# Designing a minibinder for a bacterial VanZ-like protein

The target, a bacterial VanZ-like domain-containing protein: MRVVLRWLPALLTGLFIFWLSSQTGPQLKQVGLDKDEIHIVGHFWMFFVLSVCLYRAIKNPFIAVLISFIYAVTDEYHQTFVFGRSASLKDLLNDTLSASAAALLIWKSYPKLPKILKNWLSV

The starting design, a 66-residue minibinder: DAKDYFIEIFVLYGLIMIAESFILESENDPKLERYYEKEFIRLVKEMIKAMKKFNEAMKKEQAAQQ

Predicted starting complex, target first:
């Protein structure tokens, strides 16, 4: 039970990223998510959260980044099959930098993290 | 209308993550744990409904623009 619950946030985040990546270019434009600034911030946020959730599941910041990178590669590949979307090296770099930033914060700043977050991460 | 459902989906994602956290925090109180488990499932069902409504709204808005 607890192993499944530890992984659940990472799984849900991955599914949510997949759902976002499945929206076509016109669909993103219709909801205002097609602008470069929003696109970059959205990718950064989602992969930052994914890396944090993977750390919670695995308890290893380097493996969390590795899995986040692999997932980012699969996400870009998936986008080549979505109308109005394409694979982007810029997005892959942004996603990887985001995951690395999350891992670095956890690795180097763990004692300074809010108590609520530390409790959530230590399960 | 499609934008409103998108916002709802994003909010439900956050609420589902919070409900999962409360399941873990209530492990020593079986009644409270079951309550949050039921809430988690309800929120997932609501998210799925919102995703279906989002897709329907997108089709209607695109058809109206043609």
């Amino acid at each position: 039970m607890r192993v499944v619950l530890r992984w659940l946030p990472a799984l849900l985040t991955g599914l949510f990223i997949f759902w976002l990546s499945s929206q076509t270019g016109p669909q993103l434009k219709q909801v205002g998510l097609d602008k470069d600034e929003i696109h970059i911030v959205g990718h950064f946020w989602m992969f930052f959260v994914l890396s944090v959730c993977l750390y919670r599941a695995i308890k290893n910041p380097f493996i969390a980044v590795l899995i986040s990178f692999i997932y980012a590669v699969t996400d870009e590949y998936h986008q080549t099959f979505v109308f109005g979307r394409s694979a982007s090296l810029k997005d892959l770099l942004n996603d990887t930098l985001s995951a690395s930033a999350a891992a670095l914060l956890i690795w180097k700043s763990y004692p300074k993290l809010p108590k609520i977050l530390k409790n959530w991460l230590s399960v | 209308d499609a934008k409103d459902y998108f916002i709802e989906i994003f909010v439900l994602y956050g609420l589902i993550m919070i409900a999962e956290s409360f399941i873990l925090e209530s492990e020593n109180d079986p009644k409270l744990e079951r309550y949050y488990e039921k809430e988690f499932i309800r929120l997932v069902k609501e998210m799925i409904k919102a995703m279906k409504k989002f897709n329907e709204a997108m089709k209607k808005e695109q058809a109206a623009q043609q």

The site is mostly helical and hydrophobic. It runs from the target's Leu5, Leu8 and Pro9, past Leu12, Phe16 and Trp19, to Val31 and Leu33. Polar side chains include Arg2 and Arg56 toward one end, Thr13 in the middle, and Gln23, Gln27 and Gln30 toward the other end. The binder covers this surface with two helices joined by a loop.

Every structure and outcome here is computed, and nothing has been measured in the laboratory. At each step a script makes one or more substitutions in the running best, which begins as the starting design.

## Helix 1 along the hydrophobic face

Step 1. Would Y13F hurt how this binder sticks to the target?

Prediction: Yes, it is expected to hurt. The binder's Tyr13 lies against the target's Thr13, Phe16 and Met46 and forms a hydrogen bond with Thr13. Phenylalanine keeps that packing and adds the target's Leu12, but has no hydroxyl for the bond. The binder's Lys3 also loses touch with the target's Val31. The hydroxyl probably matters because it partners a polar group amid greasy neighbours. Tyr13 stays.

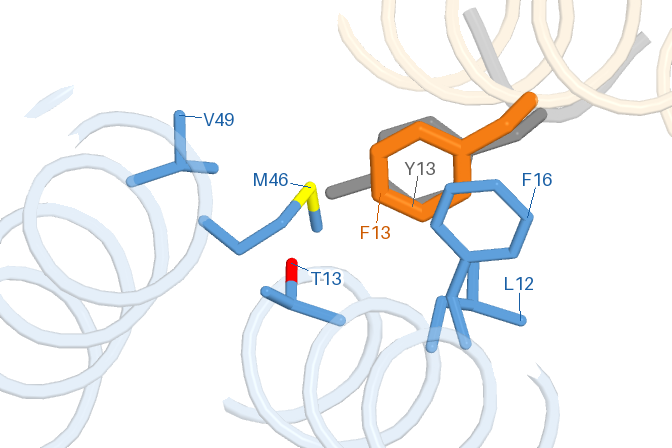
Y13F beside the target's Leu12, Thr13, Phe16 and Met46, with the old side chain gray, the new one orange and target residues blue. Each close-up shows one of several predicted models, with close polar atoms joined by dashes; the discussion ignores those that don't recur across predictions.

Step 2. Does the variant with K3R, F6L and F10A bind at least as well as the running best?

Prediction: Yes, it should roughly match it. In the binder, Arg3 rests on the target's Val31 as lysine does. Leu6 keeps the target's Trp19 and Leu33 but trades Leu20 for Val31. Ala10 only grazes the target's Phe16, which the binder's Ile9 now reaches. Gains and losses may cancel, and none of these substitutions is kept.

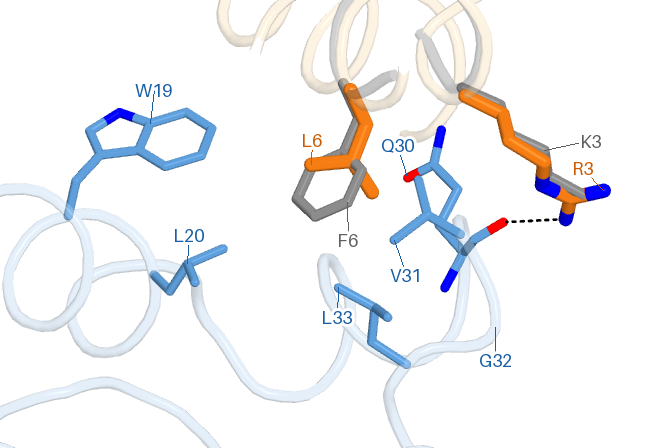
F6L and K3R near the target's Trp19, Leu20, Val31 and Leu33.

Step 3. Would F6M disrupt binding to the target?

Prediction: No, it is expected to enhance binding. The binder's Phe6 sits against the target's Trp19, Leu20 and Leu33, and methionine keeps them all while adding Val31. Nearby, the binder's Ile9 gains the target's Phe16 and its Phe10 gains Leu20, though some packing is lost further along helix 1. A flexible hydrophobic chain seems to fit this cluster better than a rigid ring. F6M joins the running best.

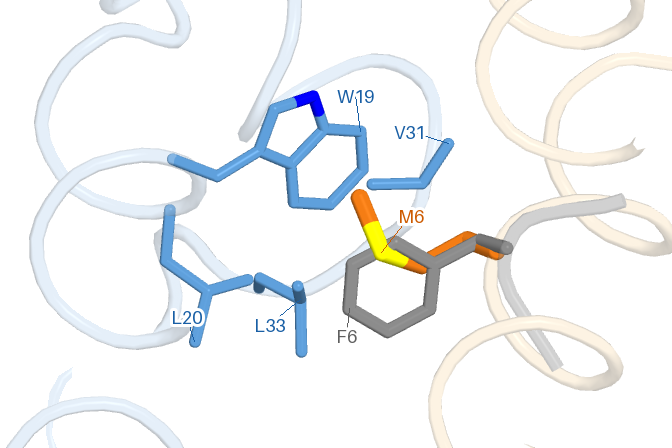
F6M among the target's Trp19, Leu20, Val31 and Leu33.

Step 4. Is the variant with M6I, Y13I and I23Y a stronger binder than the running best, or a weaker one?

Prediction: A much weaker one in the model. The binder's Ile6 misses the target's Leu33. Its Ile13 touches only Phe16, giving up the hydrogen bond to Thr13 and the packing on Thr13, Trp45 and Met46. The binder's Tyr23 meets the target's Leu5 more fully than isoleucine does, but contacts with the target's Trp120 disappear. Position 13 is a plausible culprit, though the effects cannot be separated. The set is dropped.

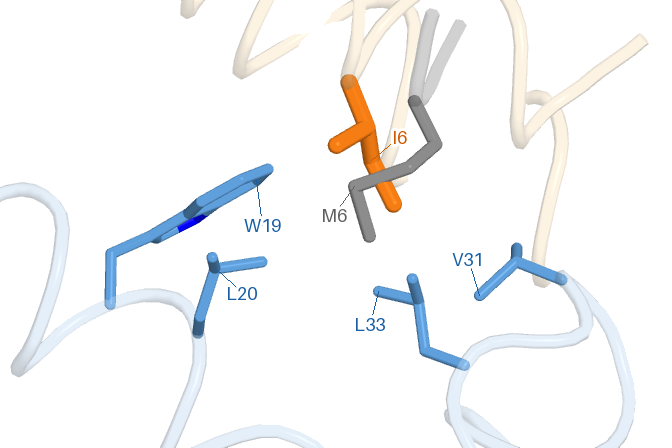
M6I with the target's Trp19, Leu20, Val31 and Leu33.

## Helix 2 along the hydrophobic face

Step 5. How does binding fare with F40I?

Prediction: Binding is likely impaired. The binder's Phe40 spans the target's Leu8 and Leu12, whereas the shorter isoleucine just brushes Leu8. The binder's Tyr13, Ile16 and Met17 pick up contact with Leu12, but apparently cannot replace the ring's broad surface. Phe40 stays.

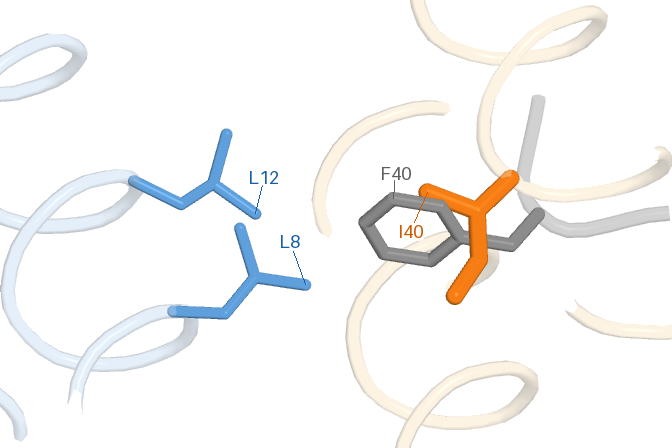
F40I next to the target's Leu8 and Leu12.

Step 6. What happens to binding in the M51F variant?

Prediction: It likely goes down sharply. Both methionine and phenylalanine at binder position 51 lie against the target's Trp19, so the local contact does not explain the drop. Elsewhere, the binder's Met6 loses the target's Leu20, and its Glu20 and Leu24 lose Trp120. The bulky ring may shift how the whole binder sits. Met51 stays.

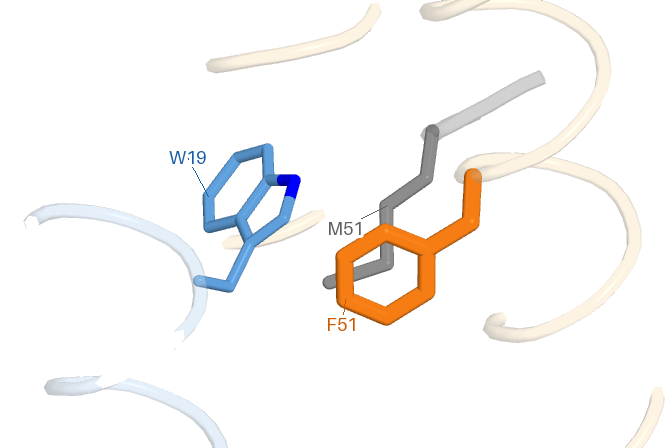
M51F against the target's Trp19.

## Polar contacts across the site

Step 7. Would Y13S, E25A and E27D together hurt the binder's hold on the target?

Prediction: Yes, they are expected to hurt badly. The binder's Ser13 has a hydroxyl but appears too short to use it: the bond to the target's Thr13 goes, and only packing on Phe16 remains. The binder's Ala25 gives up a faint contact with the target's Asn119, while Asp27 in the loop keeps the salt bridge to the target's Arg2. Losing the tyrosine is the likeliest cause, although it is not isolated here. Nothing is carried forward.

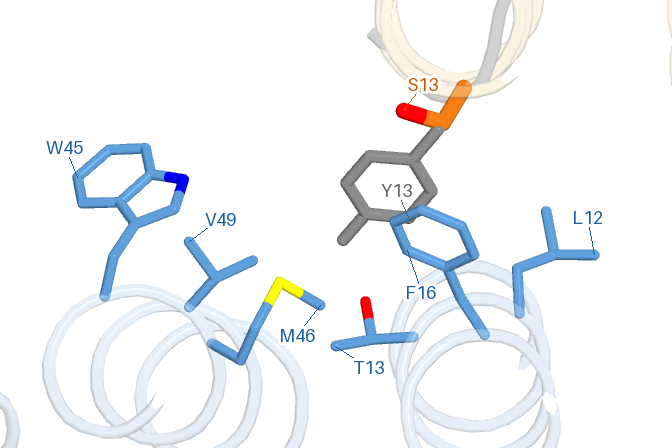
Y13S with the target's Thr13, Phe16, Trp45 and Met46.

Step 8. Does E61L give a binder at least as good as the running best?

Prediction: Yes, the two should be about level. The binder's Glu61, late in helix 2, forms a hydrogen bond with the target's Gln30, which leucine hardly reaches. The bond may be worth little because water competes for polar groups at the edge of an interface. Glu61 is retained.

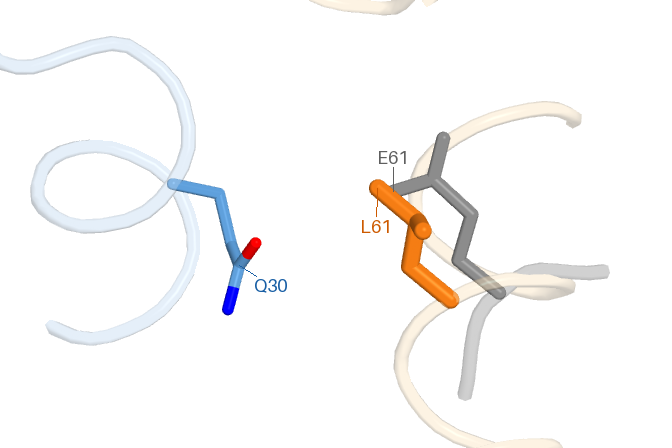
E61L near the target's Gln30.

Step 9. Would F54Y disrupt binding?

Prediction: No, binding should strengthen. The binder's Phe54 contacts the target's Trp19 and Val31. Tyrosine lets go of Val31 but stays on Trp19, and it both packs against and hydrogen bonds to the target's Gln23. A ring with a polar tip seems well suited to this boundary between aromatic and polar surface. F54Y joins the running best.

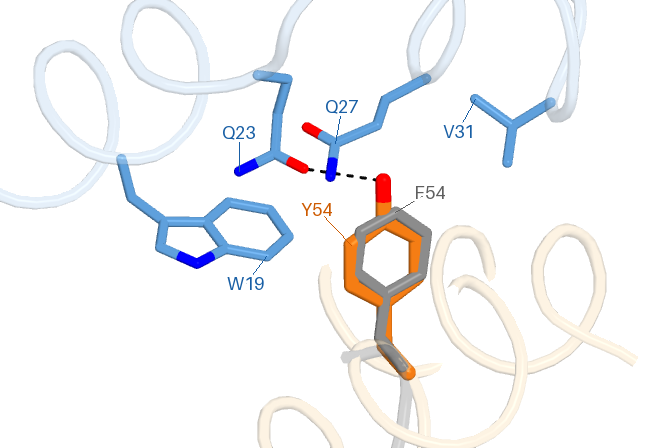
F54Y with the target's Trp19, Gln23, Gln27 and Val31.

Step 10. Is the E27G variant stronger or weaker than the running best?

Prediction: Neither; it is expected to bind about equally. Glu27 in the binder's loop forms a salt bridge with the target's Arg2, and glycine makes no lasting contact. This peripheral charge pair appears to contribute little. The running best is unchanged.

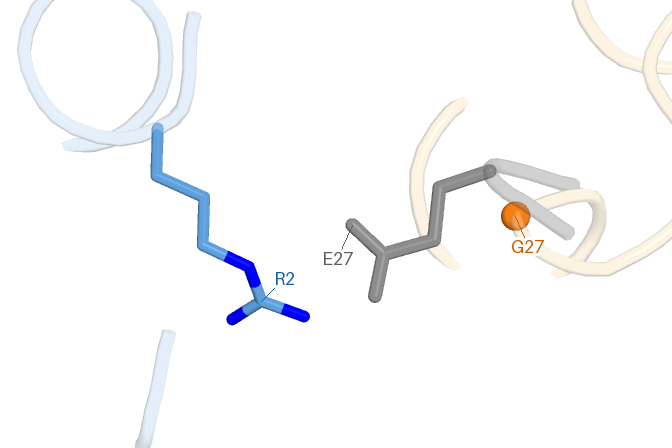
E27G near the target's Arg2.

Step 11. How would you characterise the effect of Y54N?

Prediction: Impaired binding, according to the model. The binder's Asn54 forms hydrogen bonds with the target's Trp19 and Gln23 and still lies against Trp19, but no longer packs on Gln23. Surrounding contacts rearrange: the binder's Met6 loses the target's Leu20 and Leu33, and its Met47 loses Phe16. Hydrogen bonds apparently do not make up for the missing ring. Tyr54 stays.

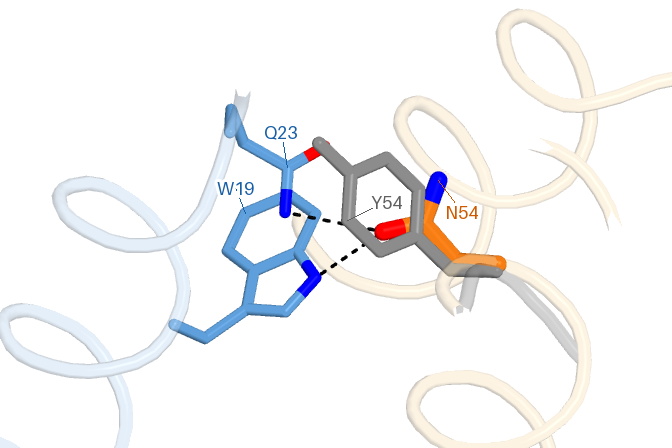
Y54N by the target's Trp19 and Gln23, with the old binder laid onto the new pose.

## The two ends of the interface and the Trp19 patch

Step 12. What happens to binding with S21A, L24V and Q62I?

Prediction: It likely goes up. Late in helix 1, the binder's Ala21 skims the target's Trp120 just as serine does, while its Val24 keeps the target's Val123 and exchanges Leu5 for Trp120. At the other end of the site, the binder's Gln62 scarcely meets the target's Pro26, but isoleucine settles against both Pro26 and Gln27. Better nonpolar packing at the ends could explain the gain, though no one substitution can be credited. All three join the running best.

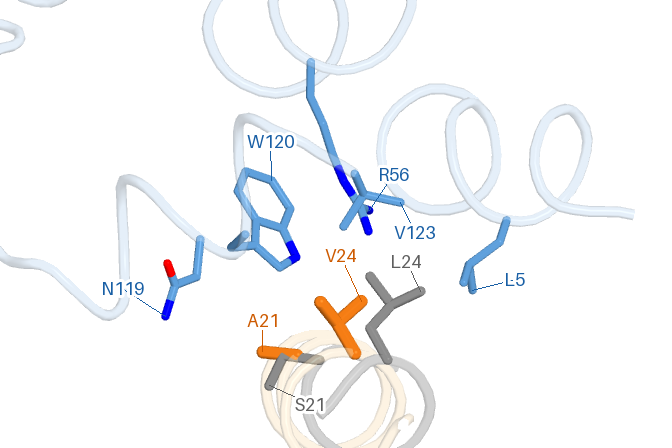
L24V and S21A near the target's Leu5, Trp120 and Val123.

Step 13. Would K3R, M6L and E61R together hurt binding?

Prediction: Yes, they are expected to. The binder's Arg3 keeps the target's Val31, but its Leu6 loses the Leu20 contact that methionine makes. The binder's Arg61 keeps a hydrogen bond to the target's Gln30, adds bonding to its backbone and packs against it. Richer contact at this edge does not rescue the set, perhaps because the hydrophobic cluster is less well filled. The set is dropped.

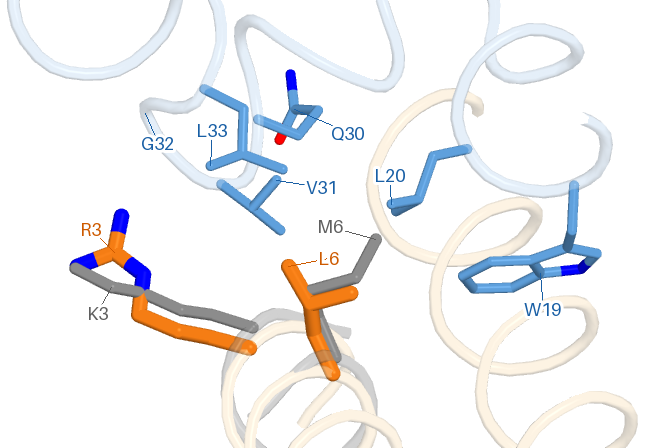
M6L and K3R with the target's Trp19, Leu20, Val31 and Leu33.

Step 14. Does K3R alone bind at least as well as the running best?

Prediction: Yes, it should be about the same. Lysine and arginine both offer a long, partly nonpolar chain, and either rests on the target's Val31 from the start of helix 1. This suggests that the loss in step 13 comes from M6L, E61R or the combination. Lys3 stays.

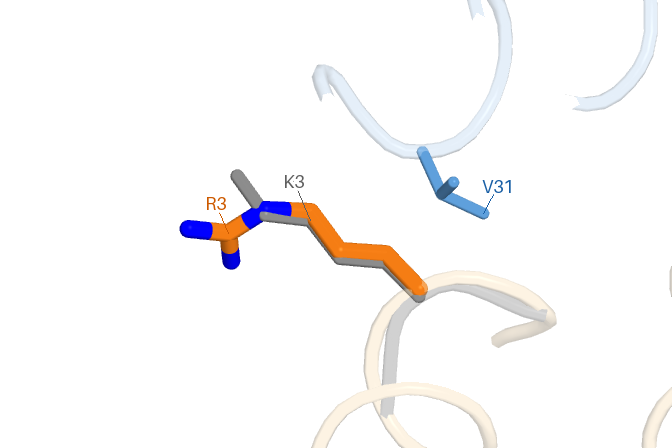
K3R beside the target's Val31.

Step 15. Would M6S, E20Q and E27D disrupt binding?

Prediction: Yes, the computed disruption is severe. The binder's Ser6 keeps only the target's Val31, leaving Trp19, Leu20 and Leu33. The binder's Gln20 retains packing on the target's Pro9 and a hydrogen bond to Trp120, but loses Leu5 and, being uncharged, the salt bridge to Arg56. The binder's Asp27 loses the target's Arg2, a contact that seems dispensable in step 10. Suspicion therefore falls on positions 6 and 20, without distinguishing them. None of this is kept.

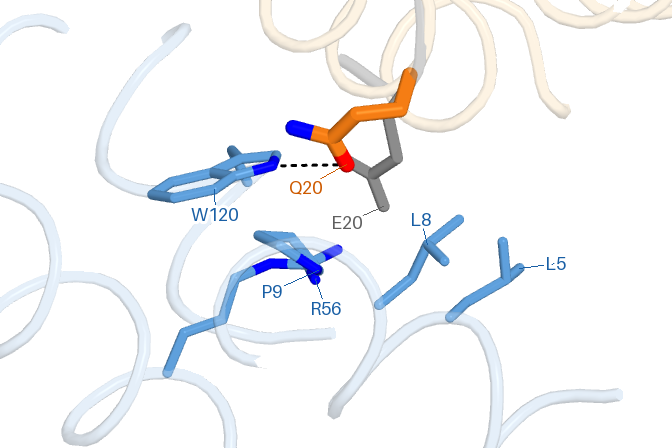
E20Q with the target's Leu5, Pro9, Arg56 and Trp120.

Step 16. Is the M51L variant a stronger binder or a weaker one?

Prediction: Neither; the model rates it about equal. The binder's Leu51 lies against the target's Trp19 as methionine does, and a few contacts shift elsewhere with no clear net cost. Taken with step 6, this suggests room for a medium aliphatic chain but not for a phenyl ring. Met51 is retained.

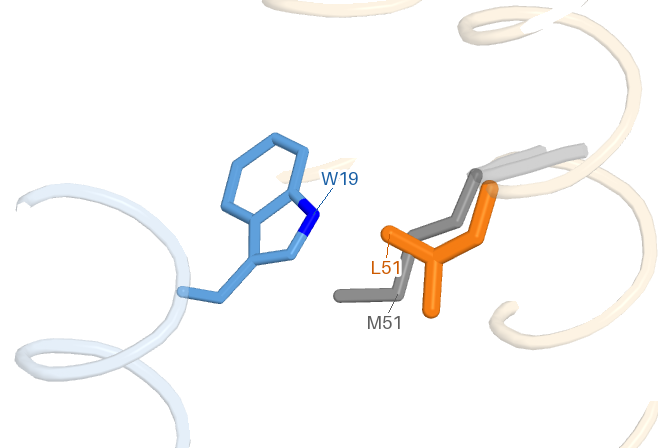
M51L against the target's Trp19.

Step 17. How does binding fare with Y54D?

Prediction: It is likely to be greatly impaired. The binder's Asp54 forms hydrogen bonds with the target's Trp19 and Gln23 but packs on neither. As with asparagine, the binder's Met6 loses the target's Leu20 and Leu33, and its Met47 loses Phe16. Aspartate also brings a charge to a largely nonpolar patch, which may explain the larger loss. Tyr54 stays.

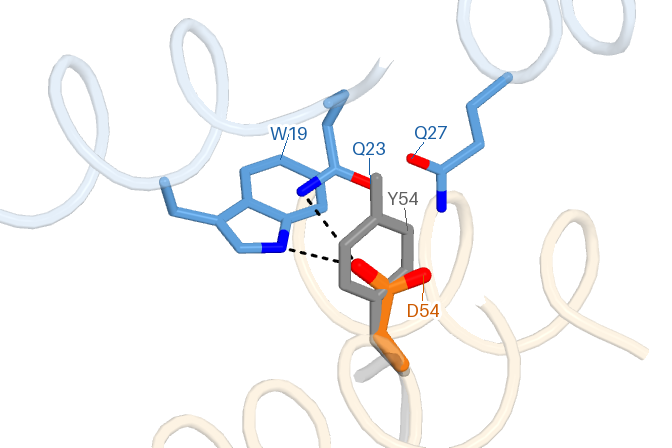
Y54D by the target's Trp19, Gln23 and Gln27, with the old binder laid onto the new pose.

Step 18. What happens to binding in the A21G variant?

Prediction: It likely stays put. Alanine and glycine at binder position 21 both make only glancing contact with the target's Trp120, so the methyl group seems to add little to the interface. Ala21 is retained.

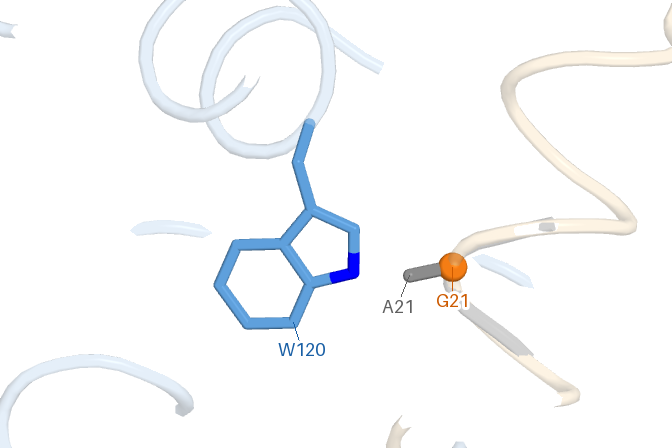
A21G near the target's Trp120.

Step 19. Would Q65K hurt how this binder sticks to the target?

Prediction: No, there is likely no real effect. At the tip of helix 2, the binder's Gln65 forms a hydrogen bond with the target's Gln30, and lysine does the same. The binder's Ile62 loses the target's Gln27 without evident penalty. Gln65 stays.

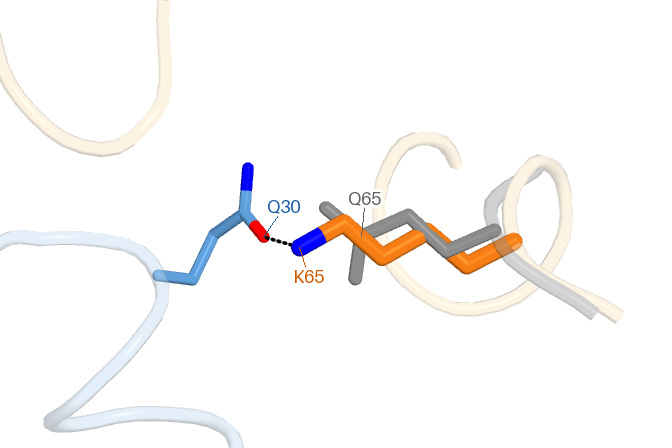
Q65K beside the target's Gln30.

## The whole interface

The overall best is the design from step 12, carrying F6M, S21A, L24V, F54Y and Q62I. It is predicted to bind far better than the starting design, and its interface is modelled with confidence.

Its sequence: DAKDYMIEIFVLYGLIMIAEAFIVESENDPKLERYYEKEFIRLVKEMIKAMKKYNEAMKKEIAAQQ

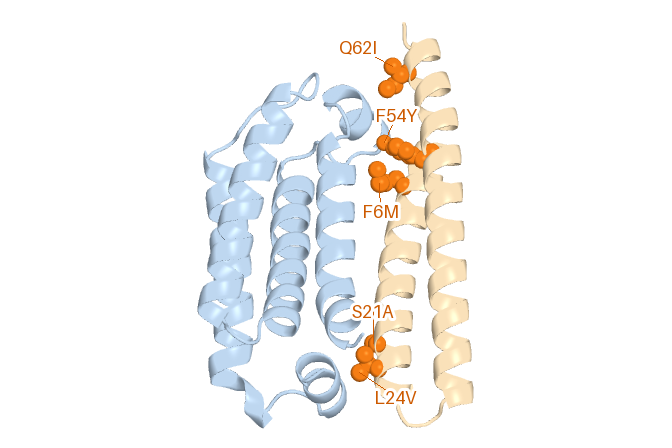
The final complex, with the target pale blue, the binder pale orange and the side chains that differ from the start as orange spheres.

The predictions favor a well-fitted hydrophobic core, with tyrosines where that core meets polar groups. Binder position 13 does best with tyrosine, covering the target's Phe16 and Met46 while bonding to Thr13. Position 54 also does best with tyrosine, lying on the target's Trp19 and bonding to Gln23. Position 6 favors flexible methionine in the target's cluster of Trp19, Leu20, Val31 and Leu33. Position 40 prefers phenylalanine's reach across the target's Leu8 and Leu12, and position 51 accepts methionine or leucine.

Evidence from combined substitutions is less certain. It supports keeping the binder's Glu20 paired with the target's Arg56, and using Ala21, Val24 and Ile62 as a set at the ends of the site. Binder positions 3, 21, 27, 61 and 65 each tolerate the single substitution tried there, so they appear to offer some freedom.

The changes to avoid, by these predictions, are removing the hydroxyl or ring at binder position 13, shrinking position 40, putting phenylalanine at 51, and replacing the ring at 54 with a short polar side chain, especially a negatively charged one.